Reading a nanobody interface on a SirA-like protein

An aspartate sits on a strand of the target, a SirA-like protein from Eubacteriales, placing a negative charge just ahead of a loop that carries two arginines. The binder facing it is a 123-residue nanobody.

Target sequence, possibly one domain of the protein: MKHNIFDARGRSCPEPVLITKQAVENFKGSSFEVIVDSVVAVENIKRFVKSKGLNIKVIENNEDYNILIQK

Starting nanobody: QVQLVETGGGLVQAGGSLRLSCAASGSISSINIVGWFRQAPGKEREFVATIRWRRAYTYYADSVKGRFTISRDNGKNMVYLQMHSLKPEDTAIYYCAATEGFSLTDPEAFAYWGQGTQVTVSS

Predicted starting complex, target first:
């Protein structure tokens, strides 16, 4: 199963959360990823995703964060 | 409407290089991500490389990292795929694609497609 990967790098609040919200609303697989480059964006996405009852895993890759979101 | 036209495909020996070009025209102001996908005979269309239209954020499939480079020319509305160290398994039709959305990898998220250019790598 292919994962969708969405790019939110270089975007300021609230855009990373809005991109994540759109991805959640169009959620067709079991999981997707969002890439951000800000700890603030990670924390805001984490709060949003948990409020929707979804699971989240964050992986740091150099200066980027890959956020895996799954049912 | 966005039109994408690929050029630069051809026949090349293993270990060789090719440079693909994608010319974008039309209502391109709304485009966010442009990239390359490929389809080998009997296989599904697969992600190769994508780049943010406005910023140089790139993303590559694991199978091409270190061998392929995607780039954009700001003044010419062109996207390029520089391919080095080509292998027979790189043989495919290569498509330029664009999206107004945020997906880097899902071909179904890309609304605009070129007609493709054949790349054949002989052993």
């Amino acid at each position: 199963m292919k994962h969708n990967i969405f790019d939110a790098r270089g975007r300021s609040c609230p855009e990373p959360v809005l991109i994540t919200k759109q991805a959640v609303e169009n959620f067709k697989g079991s999981s997707f990823e969002v890439i951000v480059d800000s700890v603030v964006a990670v924390e805001n996405i984490k709060r949003f995703v948990k409020s929707k009852g979804l699971n989240i895993k964050v992986i740091e890759n150099n200066e980027d964060y890959n956020i895996l979101i799954q049912k | 409407q966005v039109q994408l036209v690929e050029t630069g495909g051809g026949l090349v020996q293993a270990g060789g290089s090719l440079r693909l070009s994608c010319a974008a025209s039309g209502s391109i102001s709304s485009i966010n991500i442009v990239g390359w996908f490929r389809q080998a005979p009997g296989k599904e269309r697969e992600f190769v490389a994508t780049i943010r239209w406005r910023r140089a954020y790139t993303y590559y499939a694991d199978s091409v990292k270190g061998r392929f480079t995607i780039s954009r020319d700001n003044g010419k509305n062109m996207v390029y795929l520089q391919m080095h160290s080509l292998k027979p398994e790189d043989t495919a039709i290569y498509y330029c694609a664009a999206t107004e959305g945020f997906s880097l990898t899902d071909p179904e998220a890309f609304a605009y497609w070129g007609q493709g250019t054949q790349v054949t790598v002989s052993s």

All structures and outcomes here are computed, and none has been checked by experiment. Numbering runs sequentially along each chain, without an antibody scheme.

That aspartate is the target's D7, and at the start it forms a salt bridge with the binder's R52 in CDR2. The binder's CDR3 runs along the same strand, with backbone hydrogen bonds from F102 to the target's D7 and from L104 to its I5. In CDR1, N32 hydrogen-bonds to the target's R11. Each round makes swaps in the best binder so far, called the template, and is compared with it.

What happens with R52G/Y57F, both in CDR2? The modelled interface deteriorates sharply, and the binder can no longer be placed reliably. Glycine has no side chain to replace R52's salt bridge to the target's D7 or its hydrogen bond to the R9 backbone. Phenylalanine keeps the ring that Y57 lays against the target's R9 and G10, but lacks the hydroxyl. The arginine seems the bigger loss, though the swaps are not separated.

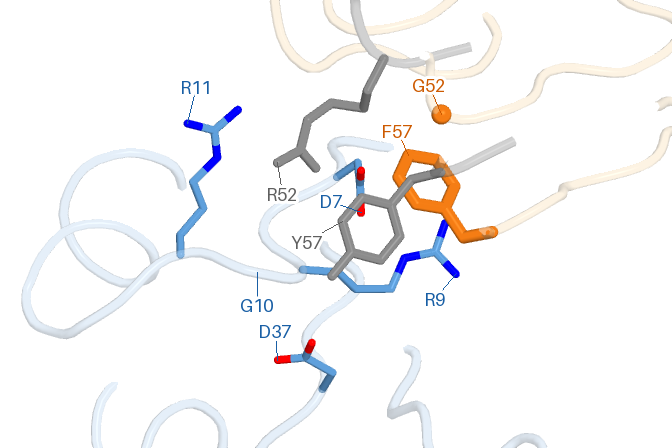
R52G/Y57F near the target's D7, R9, G10 and R11, with old side chains gray, new ones orange and target residues blue. Dashes in these pictures mark polar contacts in a single prediction; some don't hold up in repeat predictions, and the text doesn't count them.

How does F102Y, which adds a hydroxyl in CDR3, fare? Predicted binding is improved, and this becomes the template. Tyrosine keeps the backbone bond to the target's D7 and still rests against R11 and I19, while contact with F6 drops away. These contacts do not explain the gain, although a hydroxyl could suit a spot with polar neighbors such as the target's Q22.

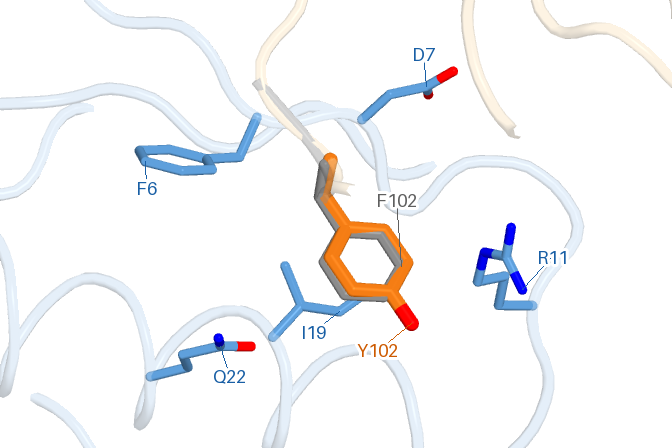
F102Y beside the target's F6, D7, R11, I19 and Q22.

What about L104I, an exchange of isomers in CDR3? The variant is predicted to bind more weakly, so leucine stays. Both residues make the backbone bond to the target's I5 and touch I5 and D7, leaving no obvious cause. Isoleucine branches closer to the backbone and may fit less comfortably there.

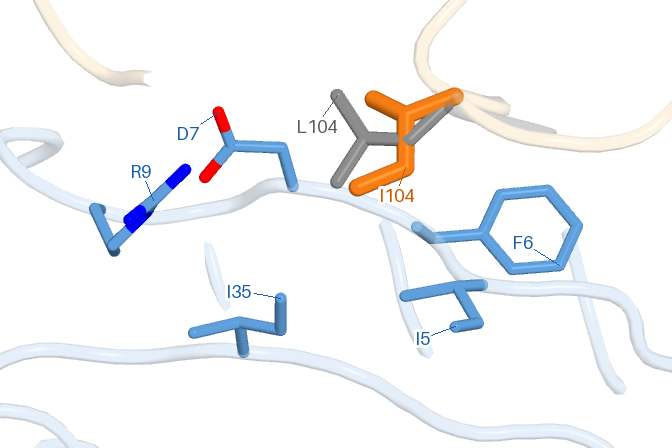
L104I with the target's I5, F6, D7, R9 and I35.

Where does R52S/S103I lead? The pair is expected to hurt and is dropped. Serine at 52 only grazes the target's D7, giving up the salt bridge and the bond to the R9 backbone. Isoleucine at 103 trades a hydrogen bond to the target's N4 for packing against it, and still meets F6. The binder's T105 also loses its bond to the target's I5. New contacts, from the binder's R55 to the target's G10 and from D106 to K2, evidently do not compensate.

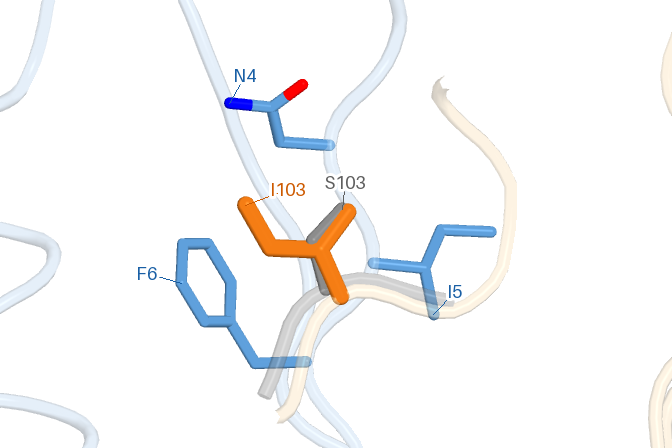
S103I against the target's N4, I5 and F6.

What comes of I33R/Y102W, which enlarges a residue in CDR1 and another in CDR3? By the model, this design is far less likely to bind, and no trustworthy complex emerges. In the template, I33 just brushes the target's D7, while Y102 lies against R11 and I19. Either larger side chain might crowd the site.

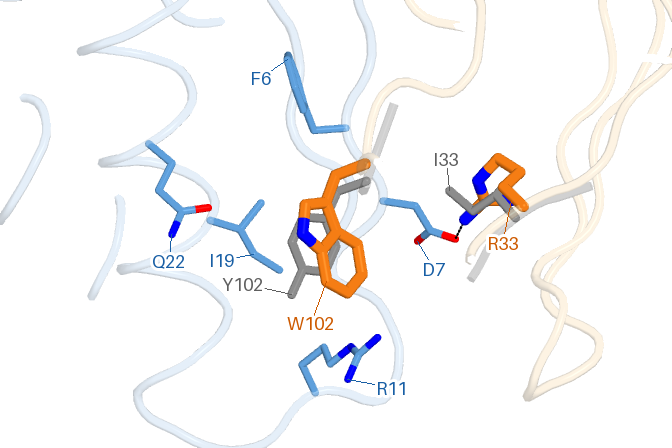
I33R/Y102W near the target's F6, D7, R11, I19 and Q22.

How does the binder respond to R55K/L104I? Predicted binding is reduced. R55 in CDR2 only skims the target's G10, and lysine makes no lasting contact. Isoleucine at 104 again keeps leucine's contacts, while the binder's R52 loses its packing against the target's D7. Since L104I is unfavorable alone, the lysine need not be to blame.

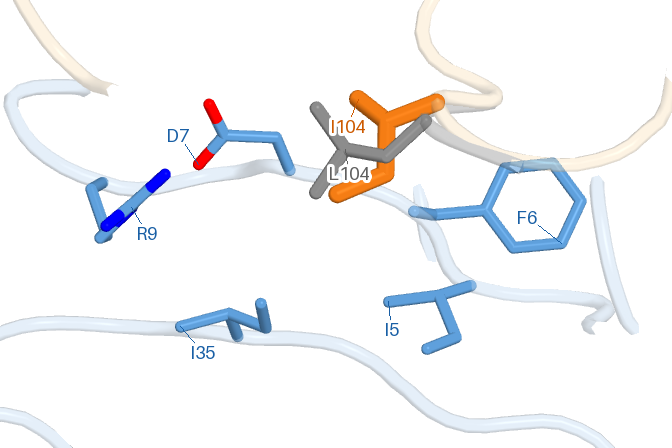
L104I amid the target's I5, F6, D7, R9 and I35.

What follows from Y57V/L104F, shrinking one side chain and enlarging another? The pair is expected to hurt badly, and the model finds no dependable docking. In the template, Y57 covers the target's R9 and G10 and also hydrogen-bonds to D37, a reach that valine lacks. Phenylalanine may be too bulky for leucine's place by the target's I5 and D7.

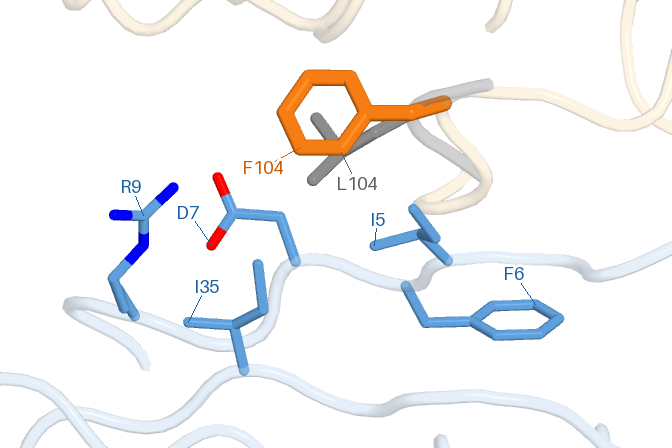
L104F by the target's I5, F6, D7, R9 and I35.

And R52K/S103H, which keeps the positive charge at 52? The modelled interface deteriorates severely, leaving the binder's position uncertain. Lysine lacks the flat, branched tip with which arginine can engage the target's D7 and R9 backbone together. Histidine, meanwhile, puts a ring where serine bonds to the target's N4. Charge alone may not suffice at 52, but histidine could also be responsible.

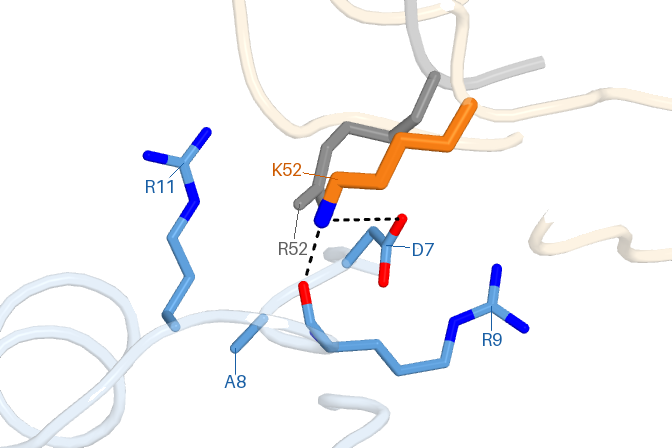
R52K near the target's D7, A8, R9 and R11.

What does Y57N do by itself? It makes the design less likely to bind, by the model. Asparagine still touches the target's R9 but loses G10 and the hydrogen bond to D37, and the binder's T58 loses its backbone bond to R9. A new salt bridge from the binder's R55 to D37 does not make up for this. Tyrosine's long, flat shape apparently helps seat CDR2 on the target's loop.

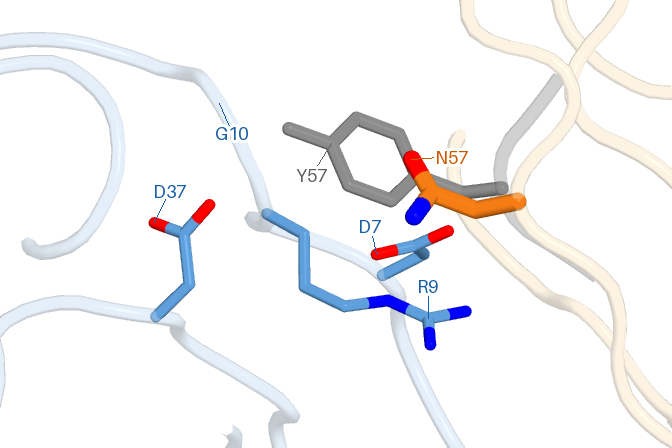
Y57N with the target's D7, R9, G10 and D37.

How about Y57R/Y59W, replacing two CDR2 tyrosines? The variant is predicted to bind far more weakly, with no credible arrangement of the two proteins. Arginine at 57 could in principle pair with the target's D37, but it also brings positive charge toward R9. Tryptophan may overfill the spot where Y59 lies on the target's I5 and I35. Neither explanation is tested separately.

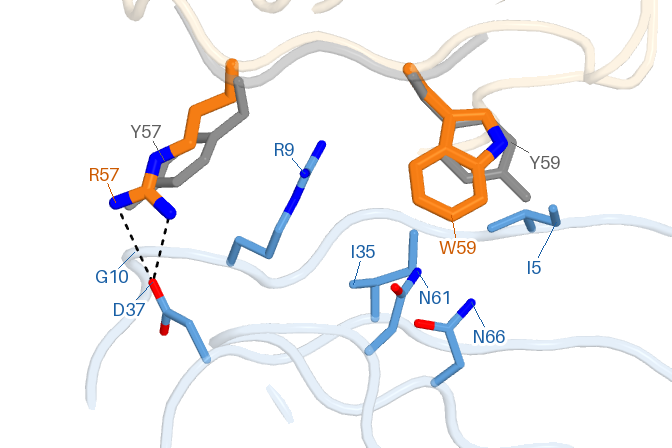
Y57R/Y59W around the target's I5, R9, G10, I35 and D37.

What is the effect of Y57L/L104R? Predicted binding is greatly reduced, and again the model cannot settle on a complex. Leucine at 57 has no way to hydrogen-bond to the target's D37. Arginine at 104 might seem a partner for the target's D7, but it replaces a nonpolar contact with I5 and adds charge near R9. Either swap could be the cause.

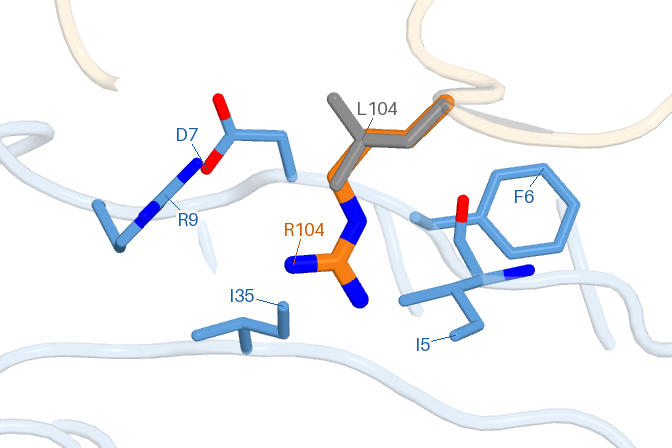
L104R overlaid on the template's pose, with the target's I5, F6, D7, R9 and I35.

What happens when I33R is made alone? The modelled interface deteriorates drastically, with no reliable placement. Although I33 hardly reaches the target's D7, a long charged replacement may crowd the binder's R52 or disturb its loops. This swap is enough to account for the I33R/Y102W result, so tryptophan at 102 remains unjudged.

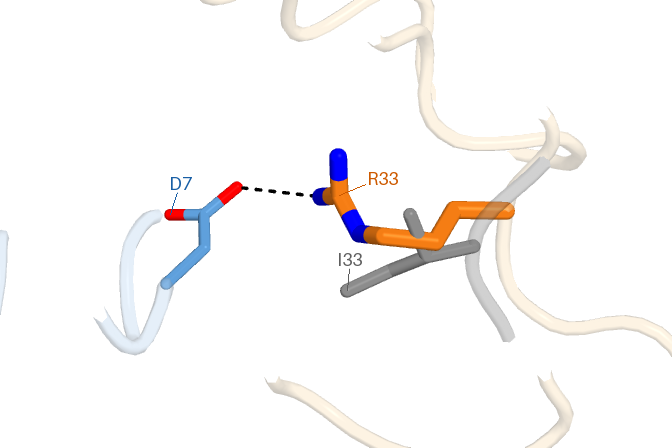
I33R near the target's D7.

Where does S103I/T105N, both in CDR3, take the design? The modelled interface improves greatly, and both swaps enter the template. Isoleucine rests against the target's N4 and F6, giving up serine's hydrogen bond but offering more nonpolar surface. Asparagine keeps threonine's bonds to the target's H3 and I5 backbone, along with its packing against I5. Neither swap can take sole credit, but the result suggests that R52S was the liability when paired with S103I.

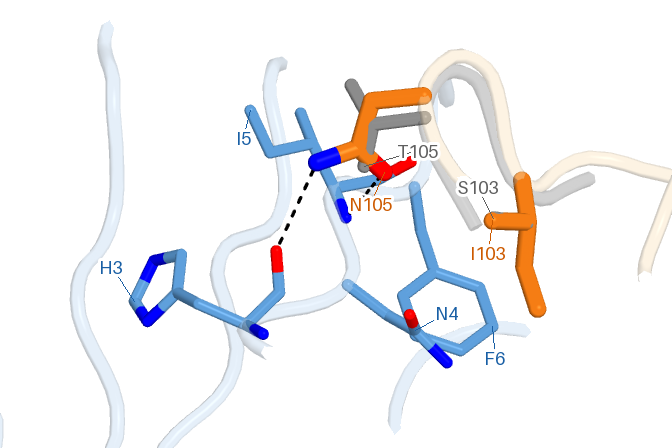
S103I/T105N along the target's H3, N4, I5 and F6.

What of R55L/F110Y, in CDR2 and CDR3? This design is predicted to bind more tightly and becomes the template. Leucine loses arginine's faint touch on the target's G10, and neither ring at 110 holds a contact with the target. The binder's Y57 does gain packing against the target's D37. The benefit is probably indirect, perhaps through loop shape or less positive charge near the target's arginines.

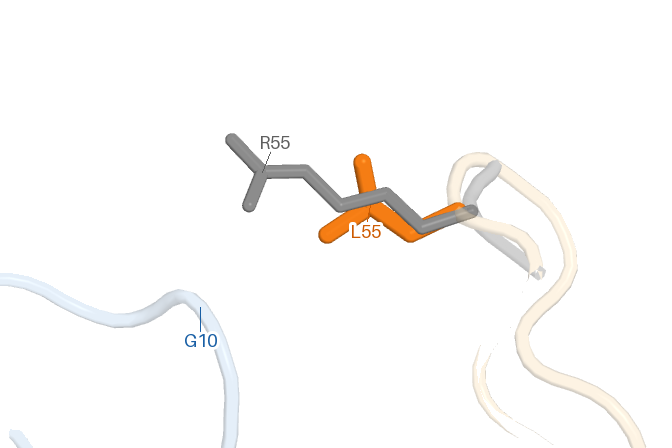
R55L beside the target's G10.

How does T58R/D106P turn out? It is expected to hurt, and the template stands. Position 58 keeps its bond to the target's R9, as a backbone contact can. Proline at 106 touches the target's N4 but forfeits the salt bridge to K2. The binder's Y102 shifts from the target's R11 toward F6 and Q22, N32 loses its bond to R11, and R52 no longer rests against D7. The lost charge pair or proline's rigidity may unsettle the fit, though T58R could contribute.

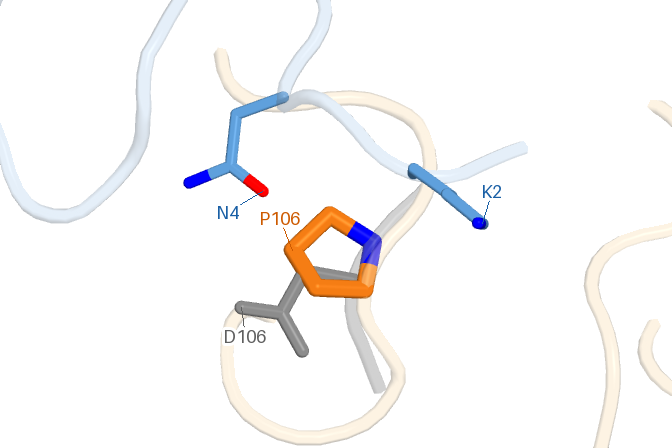
D106P with the target's K2 and N4.

What does the model make of Y59F/Y102R? Predicted binding is reduced. Phenylalanine at 59 preserves the contacts with the target's I5 and I35. In this template, Y102 hydrogen-bonds to the target's E15 while lying against R11 and I19. Arginine forms a salt bridge with E15 and keeps I19, but exchanges the R11 packing for a close like charge. That repulsion is a plausible cause, though Y59F is not tested alone.

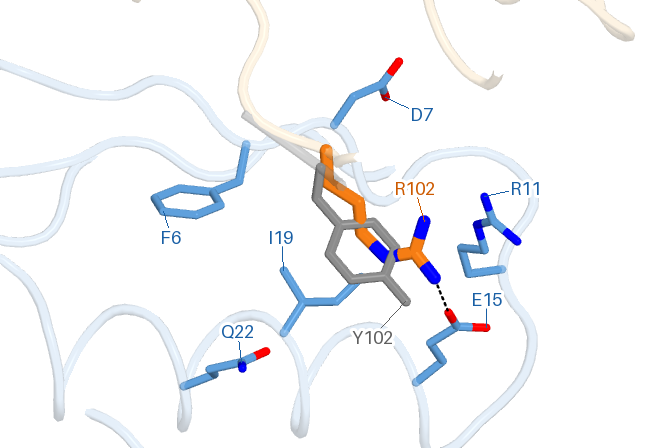
Y102R among the target's F6, D7, R11, E15, I19 and Q22.

What about I103S/A111P, which restores the original serine? By the model, the variant is less likely to bind. Serine touches the target's F6 but not N4, and the binder's Y57 loses its packing against the target's D37. Position 111 in CDR3 stays clear of the target either way. This fits a useful role for isoleucine, although proline may also distort the loop.

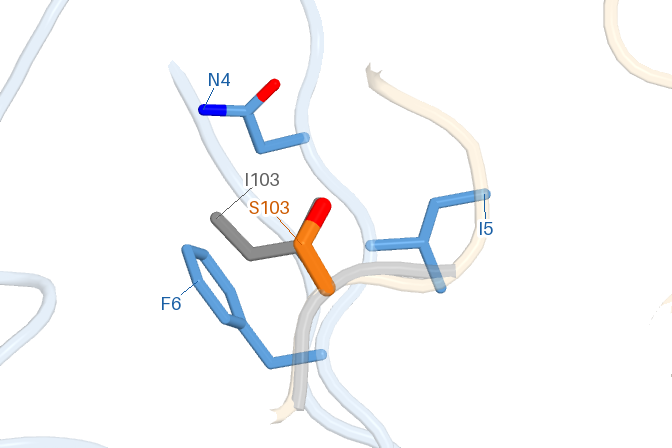
I103S next to the target's N4, I5 and F6.

And what does I103R do alone? It is predicted to bind much more weakly. Arginine retains the target's F6 but loses N4, and the binder's D106 and E108 both lose their salt bridges to the target's K2. A positive side chain here may compete for those acidic residues or push CDR3 out of position.

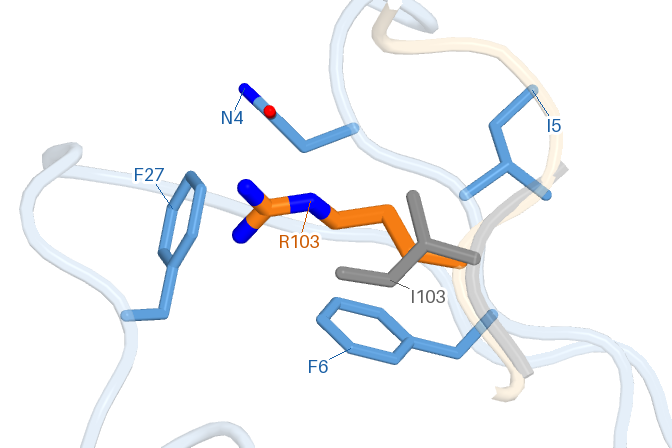
I103R near the target's N4, I5, F6 and F27.

The best design overall carries R55L/F102Y/S103I/T105N/F110Y. It is far more likely to bind than the starting nanobody, by the model, and its interface is predicted with confidence.

Final nanobody: QVQLVETGGGLVQAGGSLRLSCAASGSISSINIVGWFRQAPGKEREFVATIRWRLAYTYYADSVKGRFTISRDNGKNMVYLQMHSLKPEDTAIYYCAATEGYILNDPEAYAYWGQGTQVTVSS

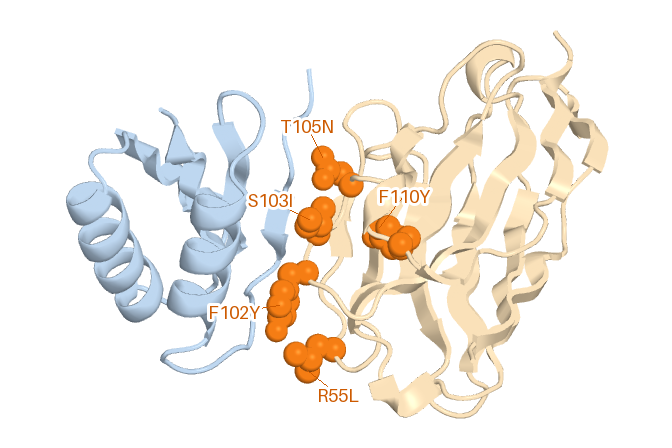
The whole final complex, with the target pale blue, the binder pale orange and side chains that differ from the start as orange spheres.

The predictions favor a binder whose CDR3 backbone pairs with the target's strand at I5 and D7. On that loop, they favor tyrosine at 102 between the target's R11, I19 and E15, nonpolar isoleucine at 103 over N4 and F6, and leucine at 104. Asparagine at 105 bonds to the target's backbone, and acidic residues at 106 and 108 meet its K2. In CDR2, the preferred design keeps arginine at 52 for the target's D7, tyrosine at 57 spanning R9, G10 and D37, and an aromatic ring at 59 over I5 and I35. The binder's N32 and the backbone of T58 add hydrogen bonds to the target's arginine loop.

The clearest things to avoid, each predicted from a single swap, are arginine at 33 or 103, asparagine at 57 and isoleucine at 104. Replacing R52, putting arginine at 102 or 104, and removing the acid at 106 also look unfavorable, though only in combination with other swaps. Around D7, where the target mixes positive and negative groups, the model appears to reward shape and well-placed hydrogen bonds more than added positive charge.